The target was a bacterial plasmid stabilization protein: MKIVFKDTFVSRLENQIDFIAQNNPINARKFKNELFNLIKEIPFYPRKHRKSIWYDNEDIRDLIFKGYTIVYRINKTTIEIFGFVKYQQSPD

The starting nanobody (VHH), numbered sequentially along the chain, was: EVQLVESGGGLVQPGGSLTLSCAASGFTISLASMAWYRQAPGKKRELVAGITRRGRTQYMDSVKGRFTISRDNAKNSVYLQMNSLRAEDTAVYYCAALRRIDALDPYWGQGTLVTVSS

This is the structural model for those sequences.
Amino acid sequence: MKIVFKDTFVSRLENQIDFIAQNNPINARKFKNELFNLIKEIPFYPRKHRKSIWYDNEDIRDLIFKGYTIVYRINKTTIEIFGFVKYQQSPD
Amino acid sequence: EVQLVESGGGLVQPGGSLTLSCAASGFTISLASMAWYRQAPGKKRELVAGITRRGRTQYMDSVKGRFTISRDNAKNSVYLQMNSLRAEDTAVYYCAALRRIDALDPYWGQGTLVTVSS
Repeated sequence: MKIVFKDTFVSRLENQIDFIAQNNPINARKFKNELFNLIKEIPFYPRKHRKSIWYDNEDIRDLIFKGYTIVYRINKTTIEIFGFVKYQQSPD
Repeated sequence: EVQLVESGGGLVQPGGSLTLSCAASGFTISLASMAWYRQAPGKKRELVAGITRRGRTQYMDSVKGRFTISRDNAKNSVYLQMNSLRAEDTAVYYCAALRRIDALDPYWGQGTLVTVSS
């Protein structure tokens, strides 16, 4: 299985990494590394993470990471990472 | 304008019950997926329960069997029935709505405080 990153996910992730890096570049690097380690495991256990709370599609999954939700779709030959949802209403 | 207004929070003893309500305005919840989140002091906001447009529910493990999410599309409202409350359930509870799936940008309510204390 191949991992495909959608543009909306990449943009939102880059924005969040940049925000973290403004205050702590080391924490930004840790955040990115930890997240991508979890993502690279998805093809081995595609249904490990819970079904998405947002969709009526069991092939759409929510990976919870540090209070963020990474939303992905399980296709026949690909894992499509398309969502990055943050629950924080305002930056501190 | 889209608004979500939570109510029903308060002080309750361990083992007690509360029902939280979330009234939506500015959109029809029948077209949305709804959820309850909570945030304890010093902690990050976490999912408690979710309910999709078609009524599929999901719960965090620590609340399964104690909490029930429901929706009443006619009243444009979502509820969280909380039974067998514990001190660790103390938090501000937030209602969330995802109205447009393609936006992946939920609306949030202001929160209602639940305190479980003896």

All structures and binding outcomes described here were computed by a predictive model, and none was measured.

## Step 1: L98V/L104P

The CDR3 pair L98V/L104P improved predicted binding and was carried forward. V98 lay against target W54, as the leucine had. P104 kept the leucine's contacts with target Y55, F82 and V85 and also reached V71 and G83, while binder Y37 gained contact with target W54. The backbone hydrogen bonds from binder positions 103 and 104 to target R12 dropped out. A compact, rigid proline may suit this largely hydrophobic patch, though neither substitution was tested alone.

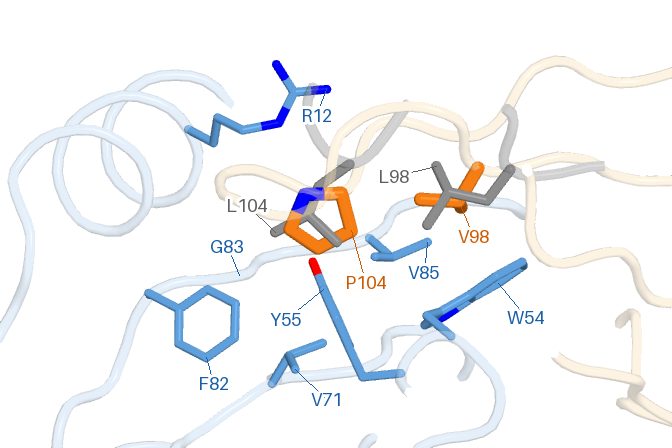
L98V/L104P, with old side chains in gray, new ones in orange, and target R12, W54, Y55, V71, F82, G83 and V85 in blue. Dashes in these pictures mark polar contacts in a single prediction; the text follows the consensus of the predictions, so the two can differ.

## Step 2: S33L/T52S

With S33L/T52S, predicted binding fell far below that of the best design so far. In CDR1, S33 had rested against target W54 and hydrogen-bonded to its backbone. In CDR2, T52 had both touched and hydrogen-bonded to target D56. The variant could not be placed reliably on the target, so there were no new contacts to interpret. Leucine may have been too bulky beside the tryptophan, or the threonine's methyl group may have mattered.

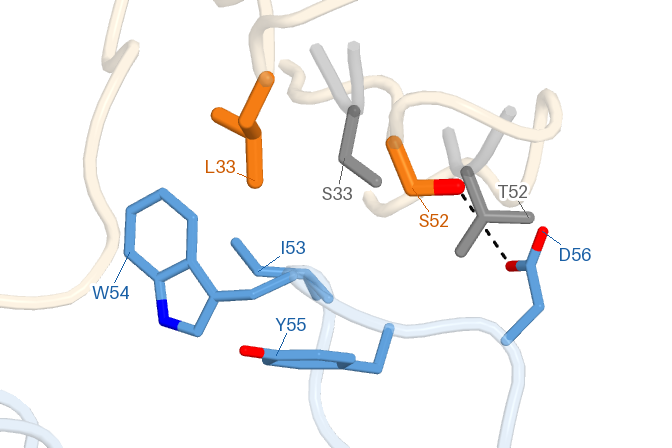
S33L/T52S with target I53, W54, Y55 and D56.

## Step 3: T52M/D105W

T52M/D105W was expected to hurt binding severely, and it gave no dependable complex. Methionine lacks the hydroxyl that let binder T52 hydrogen-bond to target D56. Tryptophan removed the charge of CDR3 residue D105, which at this stage formed a salt bridge with target R12. Both substitutions traded a small polar group for a larger hydrophobic one, and either could have been responsible.

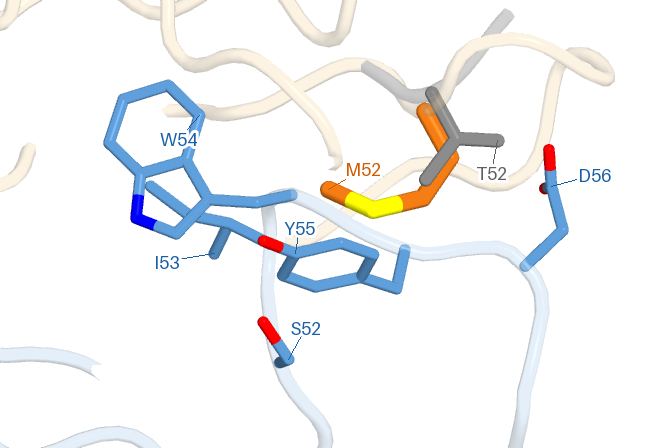
T52M, overlaid on the earlier design's pose, with target S52, I53, W54, Y55 and D56.

## Step 4: A103M

A103M, in CDR3, sharply reduced predicted binding. The alanine had sat against T8 in a target helix, and with methionine the nanobody's position became uncertain. This part of the loop probably lay close enough to the target that a methyl group fitted where a long side chain could not.

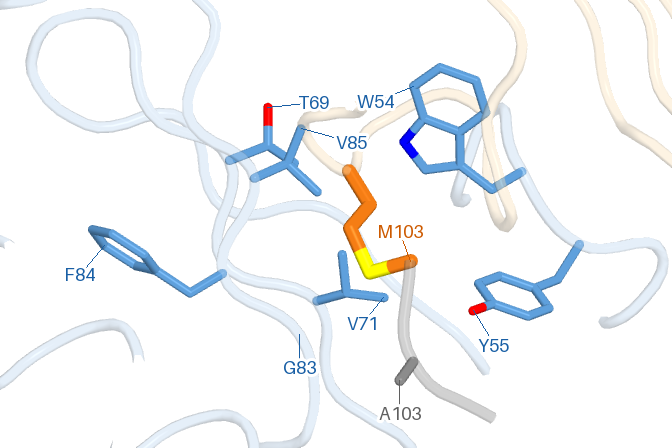
A103M, superimposed on the earlier design's pose, with target W54, Y55, T69, V71, G83, F84 and V85.

## Step 5: R54G

Predicted binding dropped steeply with R54G in CDR2. Binder R54 had lain against target D56 and hydrogen-bonded to it through its own backbone. Glycine could in principle keep that bond, yet no convincing binding mode emerged. Likely costs were the lost packing, the missing positive charge near an aspartate, and a more flexible loop.

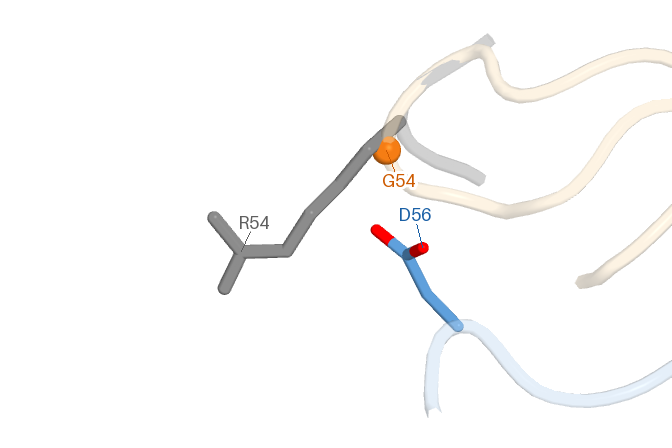
R54G beside target D56.

## Step 6: R100Q

R100Q was expected to help binding, and it joined L98V/L104P in the best design so far. At this CDR3 position, arginine and glutamine alike only grazed target Y55. Elsewhere some packing disappeared: binder Q58 with target K51, binder I101 with target Y55, and binder P106 with target W54. The contacts therefore did not explain the gain.

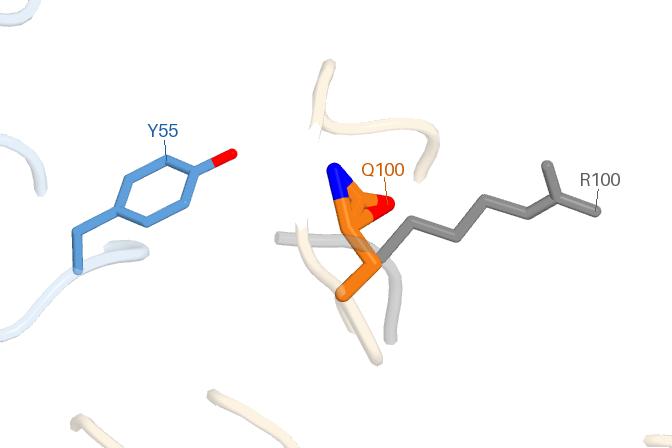
R100Q beside target Y55.

## Step 7: R56Y

The CDR2 substitution R56Y greatly reduced predicted binding. Binder R56 had hydrogen-bonded to the backbone of target S52 and Y55, whereas the tyrosine variant had no trustworthy placement. Arginine's flexible side chain ends in several hydrogen-bond donors, which suits the exposed carbonyls of a loop. A stiff ring with a single hydroxyl probably could not bridge the same sites.

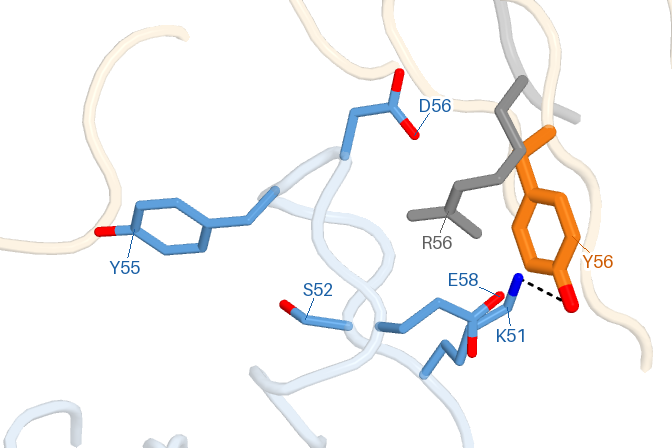
R56Y with target K51, S52, Y55, D56 and E58.

## Step 8: D102L

D102L left predicted binding much reduced and the complex poorly defined. This CDR3 aspartate had made only glancing contact with target Y55 and F82, too little to account for so large an effect. Leucine might seem a natural partner for those aromatic rings, but the aspartate may have been helping to shape the loop or keeping an exposed position well solvated.

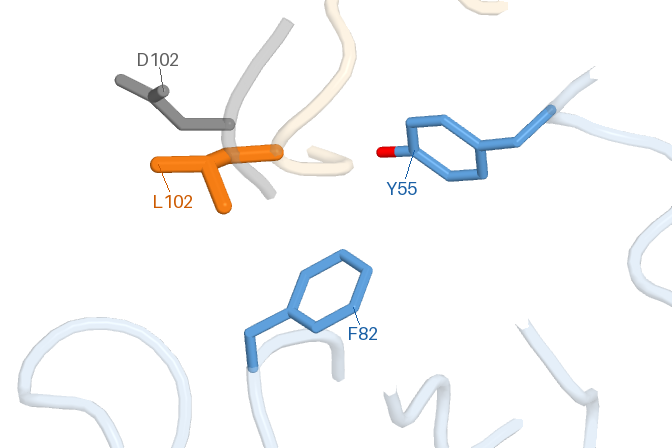
D102L near target Y55 and F82.

## Step 9: S33K

A large reduction in predicted binding followed S33K. The serine had fitted against target W54 and hydrogen-bonded to its backbone, while lysine yielded no credible bound arrangement. Unlike step 2, this step isolated binder position 33. A long, charged side chain apparently had no good place beside the target's tryptophan.

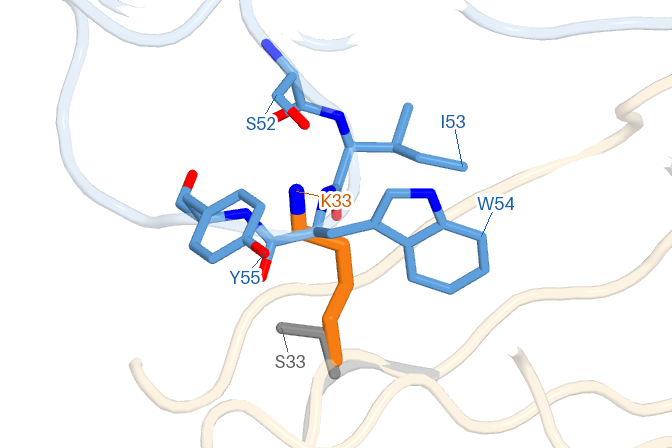
S33K, laid over the earlier design's pose, with target S52, I53, W54 and Y55.

## Step 10: S33I/P106W

Together, S33I/P106W were expected to hurt binding badly, and the resulting model was too uncertain to read. Isoleucine put a branched hydrocarbon where binder S33 had hydrogen-bonded to target W54. Tryptophan replaced the compact CDR3 proline that had leaned on target V85. Crowding at binder position 33 would agree with the leucine and lysine results, but P106W could also have contributed.

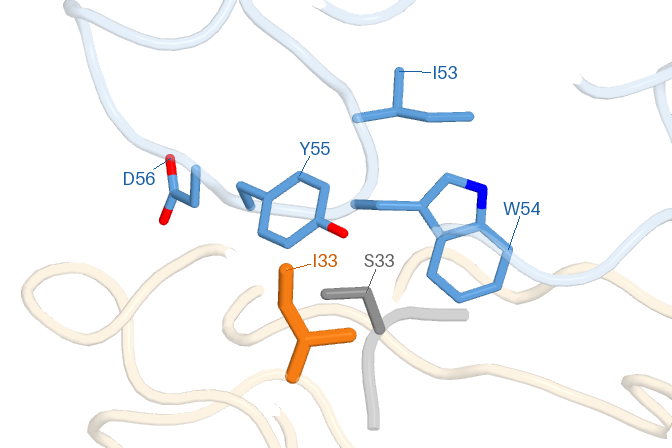
S33I with target I53, W54, Y55 and D56.

## Step 11: A35F

Predicted binding was far weaker with A35F. The methyl group of binder A35, at the end of CDR1, had touched target W54, and the variant found no well-supported position. Aromatic rings can stack favorably when there is room, but here the phenylalanine probably took up the space that the target's tryptophan needed.

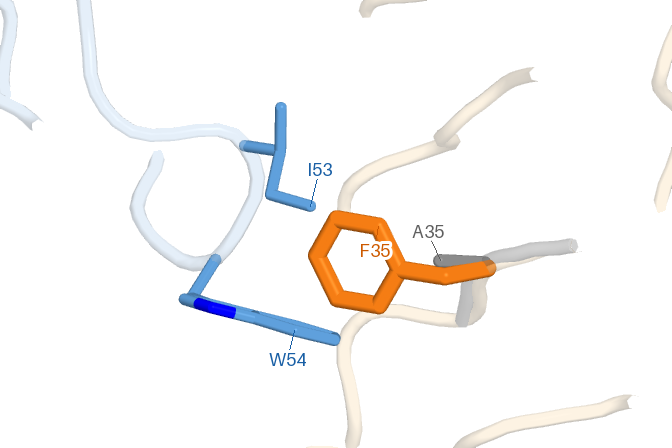
A35F, placed on the earlier design's pose, with target I53 and W54.

## Step 12: R56E

The charge reversal R56E cut predicted binding heavily and left no reliable complex. Glutamate cannot donate the hydrogen bonds that binder R56 had made to the backbone of target S52 and Y55, and it would bring negative charge near target D56. Since neutral tyrosine had also fared poorly, the loss of arginine's bonding was a simpler explanation than repulsion alone.

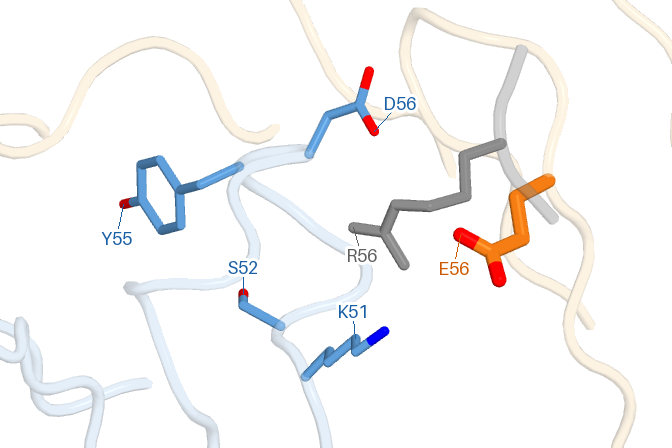
R56E with target K51, S52, Y55 and D56.

## Step 13: A103H

A103H reduced predicted binding, though less drastically than A103M had in step 4. Histidine kept the alanine's contact with target T8 and reached target R12 as well. Its binder neighbor P104, however, lost a backbone hydrogen bond to target R12 and contact with target W54, both present in the best design so far. The larger residue seemed to gain its contact by nudging the proline out of place.

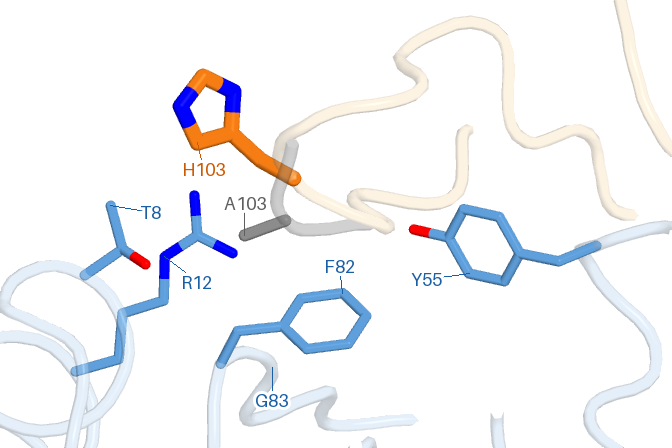
A103H with target T8, R12, Y55, F82 and G83.

## Step 14: A35G/D102N

For A35G/D102N, predicted binding was strongly reduced, and the bound geometry was unclear. Glycine removed the methyl group that binder A35 had set against target W54. Asparagine kept roughly the shape of binder D102, which only brushed target Y55 and F82, but removed its charge. Either a gap beside the tryptophan or a need for that aspartate would be consistent with the earlier steps, and this pair could not separate them.

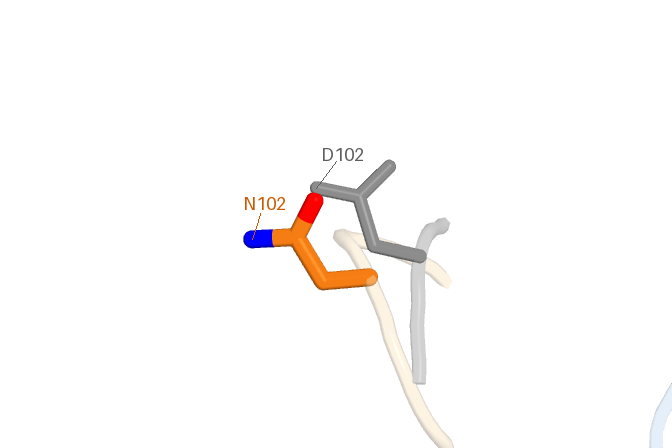
D102N, with no target residue near enough to be drawn.

## Step 15: D105L

D105L was expected to hurt binding considerably, with no clear placement on the target. Binder D105 had formed a salt bridge with target R12 earlier in the series, but in the best design so far the two hardly met, so direct contact explained little. Longer-range attraction or a role in CDR3 shape would fit both this result and the variant carrying D105W.

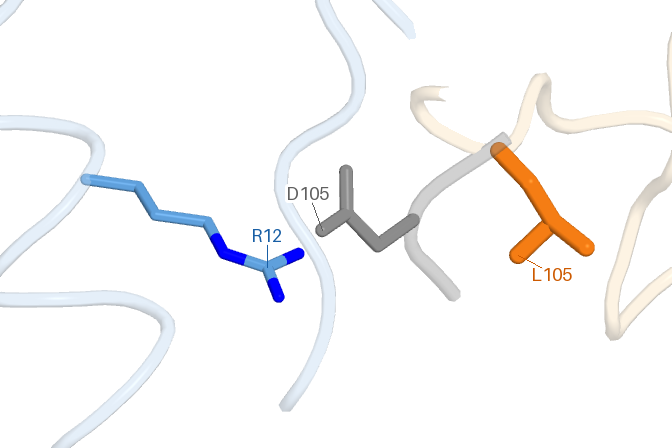
D105L, overlaid on the earlier design's pose, near target R12.

## Step 16: V98L/I101P

Combining V98L/I101P reduced predicted binding. Little changed locally: binder L98 still met target W54, and P101, like the isoleucine, only skimmed target Y55. Farther away, binder Q58 regained contact with target K51, but binder K44 parted from target Q88, binder A103 left target T8, and binder P104 lost its backbone hydrogen bond to target R12. This suggested a shift in how CDR3 sat, which either substitution could have caused.

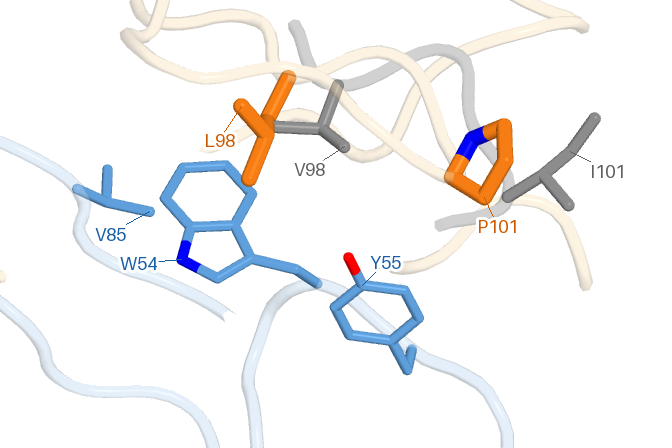
V98L/I101P with target W54, Y55 and V85.

## Step 17: S33G

S33G improved predicted binding and was kept. Glycine gave up the serine's hydrogen bond to target W54 and scarcely contacted that residue. Meanwhile, binder T52 came against target Y55, the backbone of binder Q100 hydrogen-bonded to the same tyrosine, and binder R45 reached target Q89. Binder Q58 and P104 lost their packing with target I53 and W54, respectively. Removing the side chain may have let the surrounding loops settle more favorably. Across all the variants at binder position 33, small size appeared to matter more than the hydrogen bond.

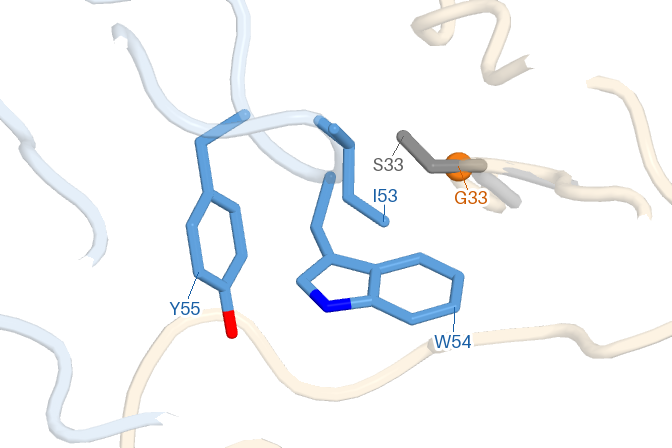
S33G with target I53, W54 and Y55.

## What the predictions favored

The best design overall carried S33G/L98V/R100Q/L104P: EVQLVESGGGLVQPGGSLTLSCAASGFTISLAGMAWYRQAPGKKRELVAGITRRGRTQYMDSVKGRFTISRDNAKNSVYLQMNSLRAEDTAVYYCAAVRQIDAPDPYWGQGTLVTVSS

Its predicted binding was much improved over the start, and its interface was modelled with moderate confidence.

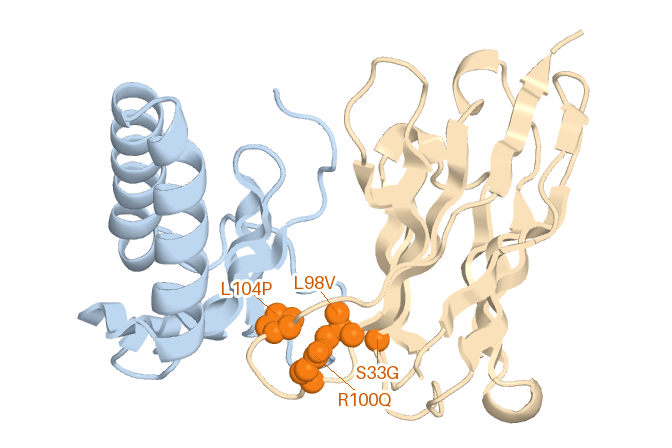
The whole final complex, with the target in pale blue, the binder in pale orange and the side chains that differ from the start as orange spheres.

The predictions favored a close-fitting hydrophobic pocket around target W54, lined by binder A35, Y37, A96, V98 and P106, with glycine leaving room at position 33. Beside it, binder P104 covered target Y55, V71, F82, G83 and V85. Alanine was preferred at binder position 103, against target T8, and the backbone at positions 103 and 104 hydrogen-bonded to target R12. The framework added hydrophobic surface, with Y37 and L47 on target I53, and Y37 and W108 on target Y87.

Along the target loop from K51 to D56, the favored partners in CDR2 were polar. Binder T52 and R54 engaged target D56, while binder R56 and Q58 hydrogen-bonded to the loop's backbone. In CDR3, the predictions also favored keeping aspartate at 102 and 105 and using glutamine over arginine at 100, although direct contacts said little about why.

The changes to avoid, by these predictions, were extra bulk at binder positions 33, 35 and 103, loss of the arginines at 54 and 56, and hydrophobic replacements for D102 or D105. Substitutions at binder T52, I101 and P106 appeared only in unfavorable pairs, so the case for preserving those residues was less direct.